Scientist: The target is mouse growth/differentiation factor 3, with this sequence: AAISVPKGFCRNFCHRHQLFINFQDLGWHKWVIAPKGFMANYCHGECPFSMTTYLNSSNYAFMQALMHMADPKVPKAVCVPTKLSPISMLYQDSDKNVILRHYEDMVVDECGCG

The starting minibinder is: SEIMRHIALSAKKMAKKMSKKERKEFEKLLDEVAKEKDPKKAEALIAEYARKHPEMFMAYLVFYLAYRSLSPEQRKRMIRIYKRYMSQ

Colleague: Every structure and outcome here is a computed prediction, not a measurement.

Scientist: Does the first candidate, Arg51Glu/Leu61Ile, weaken or strengthen the binder's association with the target?

Colleague: It is predicted to do neither. The swaps reverse a charge on binder helix 3 and move a side chain's branch point closer to the backbone on helix 4. Neither this candidate nor the starting design has a reliable placement on the target, so there are no contacts to compare. The start remains the reference, the design on which the next swaps are made.

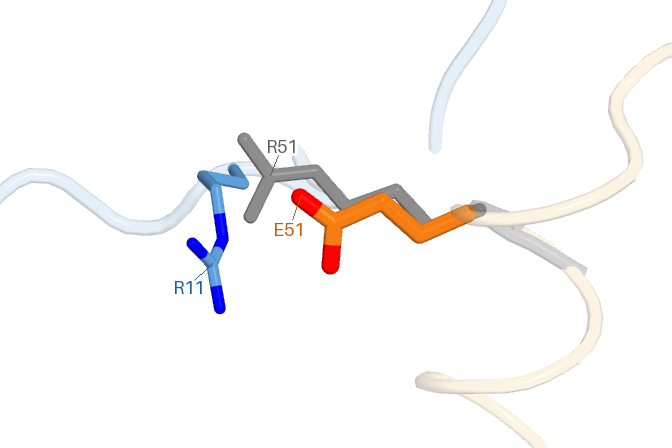
Arg51Glu near target Arg11, with the old binder laid onto the new pose, the old side chain gray, the new one orange and the target's residues blue. In every panel, a dashed line is a polar contact in that particular model; the text follows the consensus of the predictions, so the two can differ.

Scientist: Does Arg51Met/Glu55Gln show enhanced affinity over the reference?

Colleague: No, the prediction is comparably poor. Methionine puts a flexible, nonpolar chain on helix 3, and glutamine removes a negative charge from the following loop. The binder's position stays uncertain, and neither swap is kept.

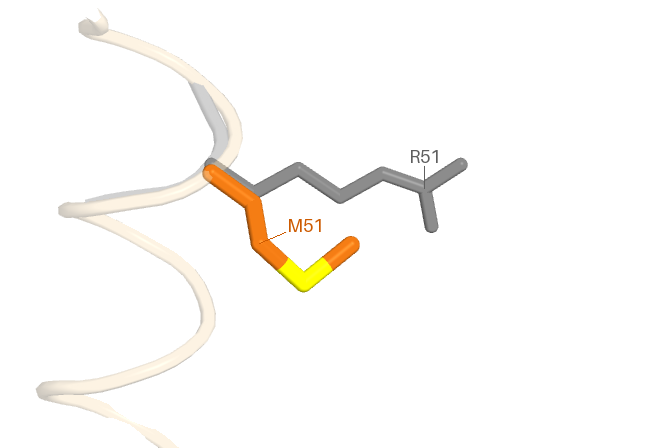
Arg51Met, with the old binder laid onto the new pose and no target residue close enough to draw.

Scientist: Quick check on Arg51Glu/Phe57Ala: gain, loss, or wash?

Colleague: A predicted wash. The charge reversal now comes with the removal of an aromatic ring from helix 4. Since the reference already lacks a dependable pose, a tie says little about whether that ring matters.

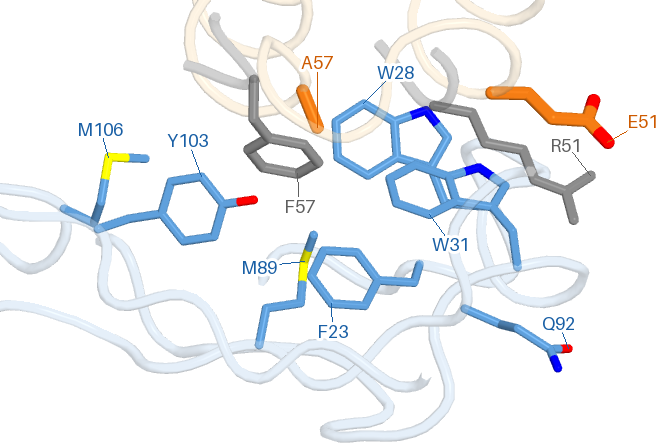
Phe57Ala and Arg51Glu with target residues including Trp28, Trp31, Met89 and Tyr103.

Scientist: In what direction, if any, would Ala47Trp/Pro54Gln move binding?

Colleague: Predicted binding stays put. Tryptophan adds a large ring system to helix 3, while glutamine frees the loop backbone from proline's constraint. Together they still give no convincing complex.

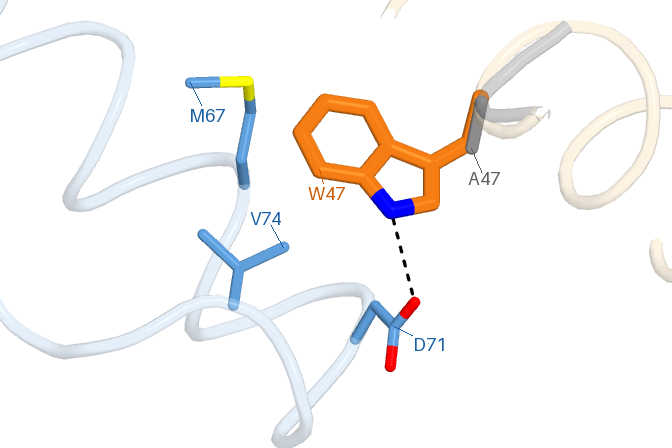
Ala47Trp near target Met67, Asp71 and Val74, with the old binder laid onto the new pose.

Scientist: Does Ala50Tyr weaken or strengthen the association?

Colleague: Neither, as modelled. Tyrosine offers an aromatic face and a hydroxyl where helix 3 has only a methyl group, but the binder's placement is too uncertain to assign them any partner.

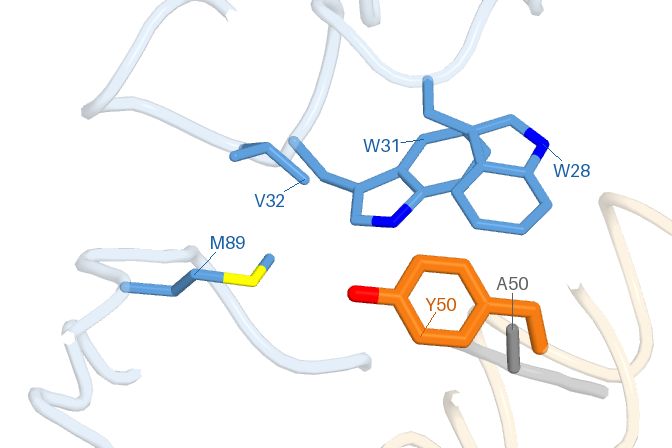
Ala50Tyr with target Trp28, Trp31, Val32 and Met89.

Scientist: Does Ala47Val improve affinity over the reference?

Colleague: No, it is expected to be just as poor. Valine is a much smaller hydrophobic addition than tryptophan at this helix 3 position, and it too leaves the pose unresolved.

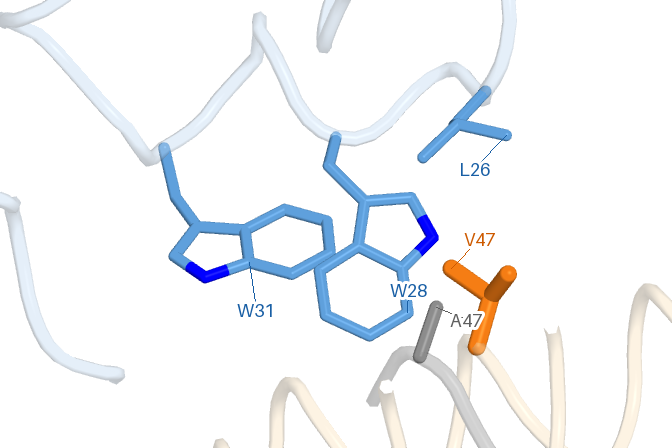
Ala47Val with target Leu26, Trp28 and Trp31.

Scientist: Is Arg51Ile a gain, a loss, or a wash?

Colleague: A wash, by the prediction. A long, positively charged side chain becomes a compact, nonpolar one. No trustworthy interface appears, which suggests that removing the arginine is not enough by itself.

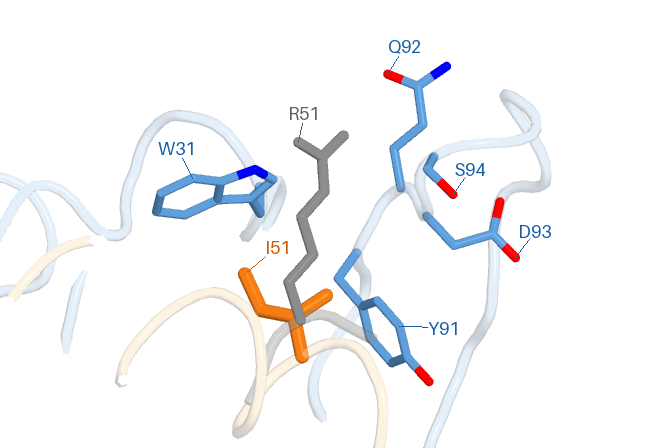
Arg51Ile with target Trp31, Tyr91, Gln92, Asp93 and Ser94.

Scientist: Which way, if any, would Ala47Phe move binding?

Colleague: Neither way in the computed result. Phenylalanine supplies a flat hydrophobic ring, but like valine and tryptophan at binder position 47, it fails to settle the binder on a site.

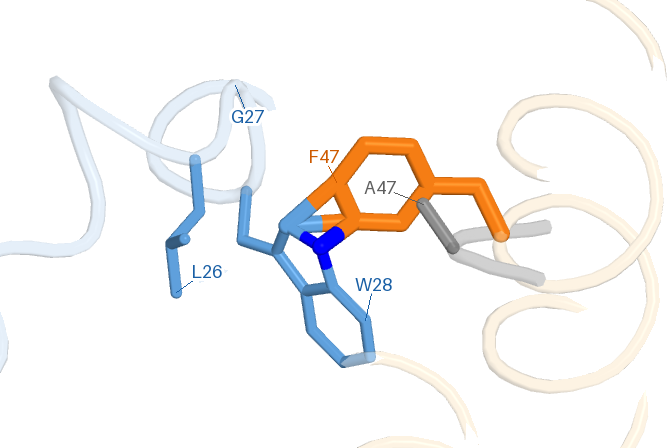
Ala47Phe with target Leu26, Gly27 and Trp28.

Scientist: Does Leu61Tyr loosen or tighten the association?

Colleague: It is predicted to do neither. An aliphatic side chain on helix 4 becomes a larger aromatic one with a polar tip, and how the two proteins meet remains unclear.

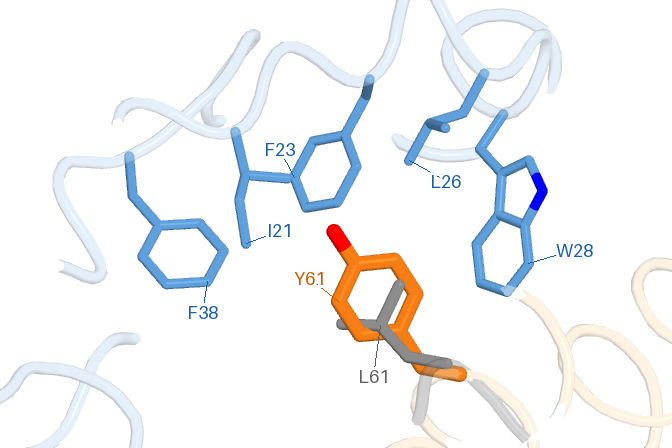
Leu61Tyr with target Ile21, Phe23, Leu26, Trp28 and Phe38.

Scientist: Does Arg51Ser/Leu65Val show enhanced affinity?

Colleague: No, predicted affinity is similarly poor. Both side chains shrink, to a small polar serine on helix 3 and a shorter hydrophobe on helix 4. No credible pose emerges, and the starting design is still the reference.

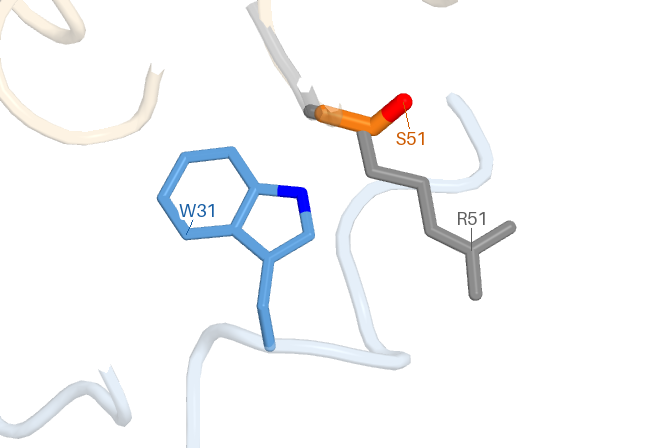
Arg51Ser near target Trp31, with the old binder laid onto the new pose.

Scientist: Quick check on Arg51Gln/Tyr64His: gain, loss, or wash?

Colleague: A large predicted gain, and this candidate becomes the reference. The binder now has a well-defined position. Its Gln51, on helix 3, rests against target Trp31 and hydrogen-bonds to the backbone of target Gln92. Its His64, on helix 4, lies against target Leu26 and Trp28 and hydrogen-bonds to that tryptophan.

Scientist: Why might those side chains suit this surface?

Colleague: Both can pack and hydrogen-bond at once, which plausibly suits a site where tryptophan rings lie near exposed polar groups. The swaps arrive together, though, so neither can take the credit alone.

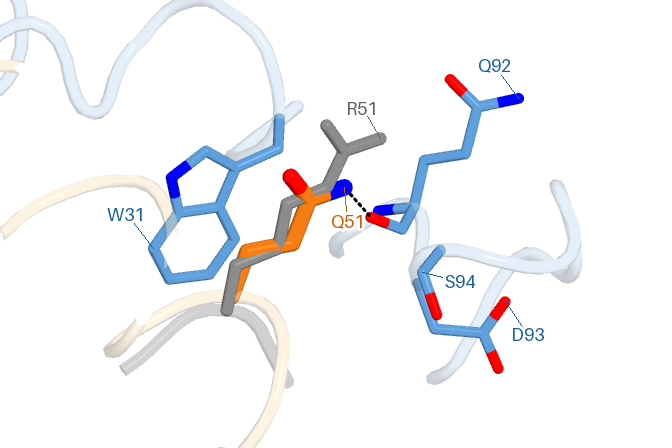
Arg51Gln with target Trp31, Gln92, Asp93 and Ser94.

Scientist: In what direction would Gln51Trp/Pro54Ile move binding, if at all?

Colleague: Modelled binding stays about where it is. Binder Trp51 keeps glutamine's contacts with target Trp31 and the Gln92 backbone, and also reaches Asp93 and Ser94. In the binder's loop, Ile54 retains proline's packing against target Tyr91 and its backbone hydrogen bond to Tyr103, while adding target Trp31 and Met89. The contacts do not explain why this wider coverage brings no benefit. The reference is unchanged.

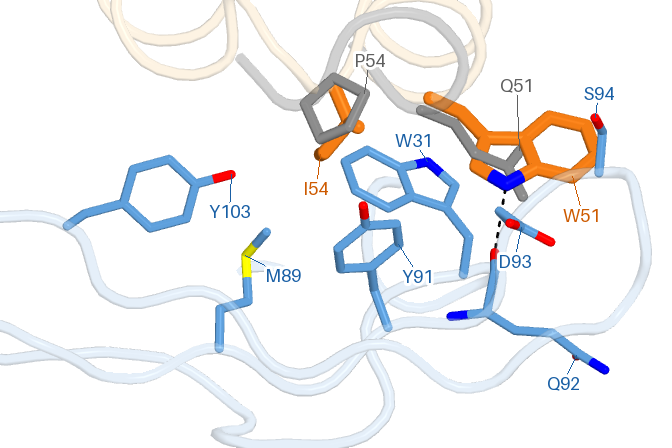
Pro54Ile and Gln51Trp with target residues including Trp31, Met89, Tyr91, Gln92 and Tyr103.

Scientist: Does Gln51Val/Phe57Trp weaken or strengthen the association?

Colleague: It greatly weakens the predicted association, and the binder can no longer be placed reliably. In the reference, binder Phe57 sits among target Phe23, Trp28, Met89, Tyr103 and Met106, where tryptophan may be too bulky. Valine, meanwhile, has no amide to replace the hydrogen bond from binder Gln51 to the target backbone. Either swap or both could be responsible, and both are dropped.

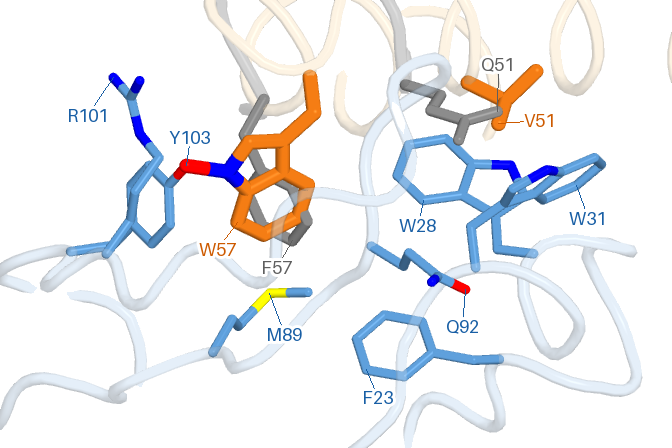
Phe57Trp and Gln51Val with target residues including Phe23, Trp28, Trp31, Met89 and Gln92.

Scientist: Does Ala47Ser/Phe57Ile show enhanced affinity over the reference?

Colleague: Yes, predicted affinity is greatly enhanced, and both swaps enter the reference. Binder Ala47 hydrogen-bonds to target Trp31 through its backbone, whereas Ser47 does so through its side chain. Binder Ile57 keeps the contacts with target Trp28, Met89 and Tyr103, gives up Phe23 and Met106, and picks up Trp31. Both swaps therefore change how target Trp31 is held. A small hydroxyl and a compact hydrophobe may fit better around that ring, but their shares cannot be separated.

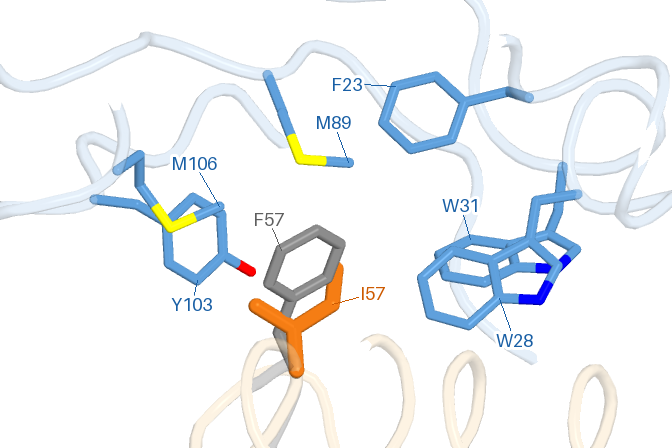
Phe57Ile with target Phe23, Trp28, Trp31, Met89, Tyr103 and Met106.

Scientist: And Ala50Leu/Met58Leu: gain, loss, or wash?

Colleague: A large computed loss, with no dependable pose left. The methyl group of binder Ala50 lies against target Trp28 and Trp31, while binder Met58 touches target Met106. Leucine at position 50 may crowd the tryptophans and hold helix 3 away, although the branched chain at 58 could also contribute. The reference stays as it is.

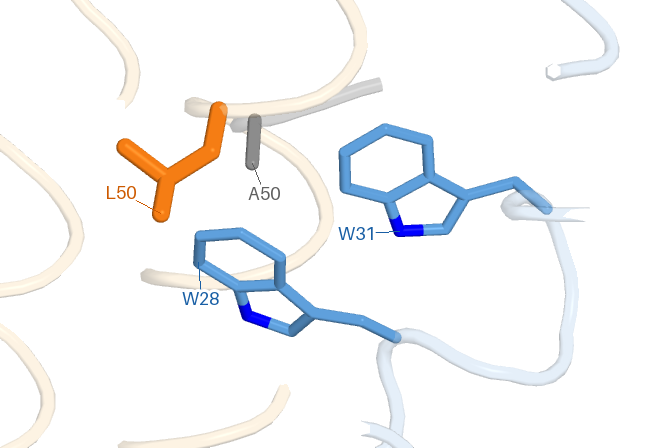
Ala50Leu with target Trp28 and Trp31.

Scientist: Which way, if any, would Met58Pro move binding?

Colleague: Upward, in the prediction, and Pro58 joins the reference. Where methionine touches only target Met106, proline meets both Met106 and Tyr103. Proline often disrupts helices, but this position is near the beginning of helix 4, where its missing backbone NH costs little. Its ring may pack well against the tyrosine while also stiffening the start of the helix. Whatever the mechanism, the improvement belongs to this single swap.

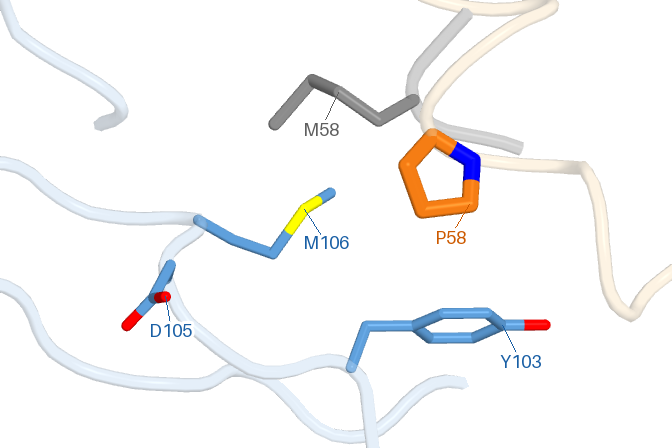
Met58Pro with target Tyr103, Asp105 and Met106.

Scientist: Does Gln51Tyr/Arg68Lys weaken or strengthen the association?

Colleague: Neither to any clear degree, as modelled, so the reference stands. Binder Tyr51 keeps glutamine's packing against target Trp31 and Asp93 and adds Ser94, while its hydrogen bonding shifts from the backbone of Gln92 to that of Asp93 and Ser94. On helix 4, binder Lys68 bonds to the backbone of target Asp25, as arginine does, and also rests against that residue. Both positions seem to accept another hydrogen-bond donor, though opposing effects could be cancelling.

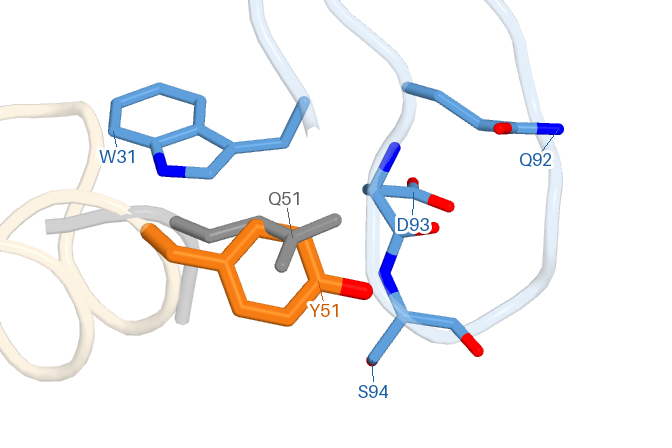
Gln51Tyr with target Trp31, Gln92, Asp93 and Ser94.

Scientist: Does Pro54Gly/Ile57Phe improve affinity over the reference?

Colleague: No, predicted affinity is sharply diminished, the pose becomes uncertain, and neither swap is kept. Glycine removes the ring that binder Pro54 sets against target Tyr91, and may loosen the loop whose backbone bonds to target Tyr103. Phenylalanine brings bulk back to where binder Ile57 fits among target Trp28, Trp31, Met89 and Tyr103. An earlier reference holds a clear pose with Phe57, which casts some suspicion on glycine, but binder positions 47 and 58 now differ, so the cause remains open.

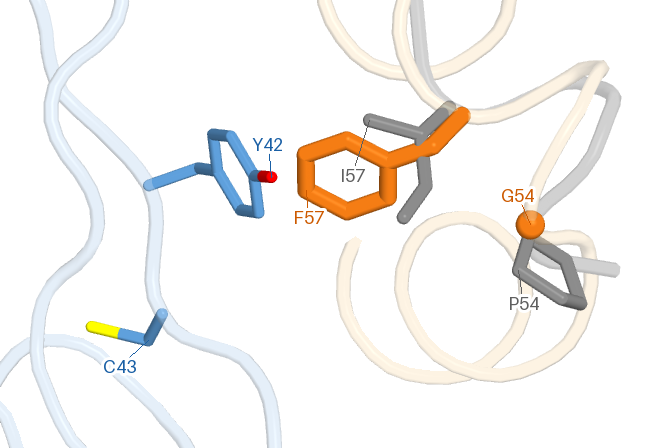
Ile57Phe and Pro54Gly near target Tyr42 and Cys43, with the old binder laid onto the new pose.

Scientist: Quick check on Ser47Asn: gain, loss, or wash?

Colleague: A slight predicted loss, so serine stays. Binder Asn47 preserves the hydrogen bond to target Trp31, adds one to the backbone of target Gly27, and touches target Trp28. Those contacts do not account for the decline. Possibly the larger amide costs more to position and strip of water than it returns.

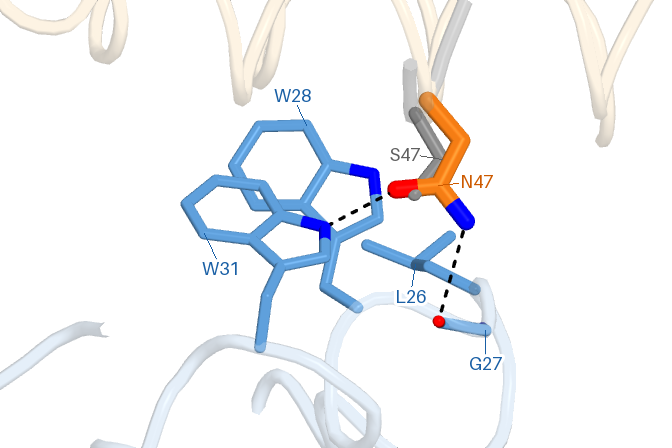
Ser47Asn with target Leu26, Gly27, Trp28 and Trp31.

Scientist: Which design is best overall?

Colleague: The one carrying Ala47Ser/Arg51Gln/Phe57Ile/Met58Pro/Tyr64His. It has a confidently modelled interface and is predicted to bind far better than the start. Its sequence is: SEIMRHIALSAKKMAKKMSKKERKEFEKLLDEVAKEKDPKKAEALISEYAQKHPEMIPAYLVFHLAYRSLSPEQRKRMIRIYKRYMSQ

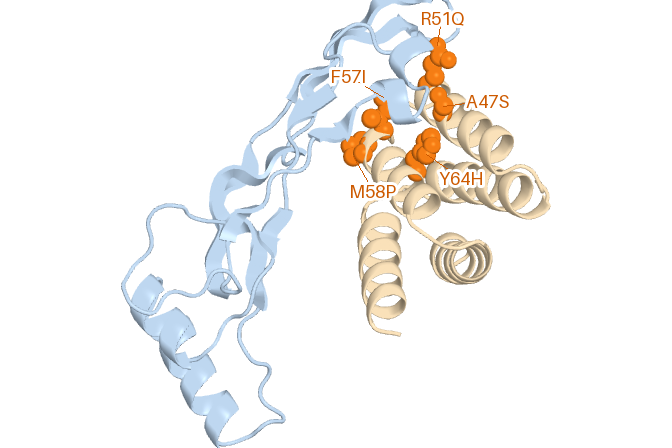
The final complex, with the target pale blue, the binder pale orange and the side chains that differ from the start as orange spheres.

Scientist: What does this target want from a binder?

Colleague: The predictions favor close packing around target Trp28 and Trp31, with hydrogen bonds at the edges. At the center, that means a small alanine at binder position 50 and a compact hydrophobe, isoleucine, at 57. Prolines at binder positions 54 and 58 extend the packing over target Tyr91, Tyr103 and Met106. Further along helix 4, binder Tyr60, Leu61 and Leu65 together cover target Trp28, Phe38, Ile21 and Leu26, though no candidate tests them once the pose is established.

The favored polar groups are serine at binder position 47, bonding to target Trp31, and histidine at 64, bonding to target Trp28. Binder positions 51 and 68 suit donors long enough to reach the target's backbone: glutamine and arginine serve, and candidates with tryptophan or tyrosine at 51, or lysine at 68, fare about as well. Of the retained swaps, only Met58Pro shows its benefit in isolation.

Scientist: And what should a design avoid?

Colleague: The predictions disfavor candidates that add bulk at binder position 50 or 57, put valine at 51, or replace the loop proline with glycine, although each warning comes from a paired swap. They also give no reward for extra contacts alone, since the larger side chains at 47, 51 and 54 that touch more of the target bring no predicted gain. What they favor is a snug fit of small and medium side chains around the target's two tryptophans.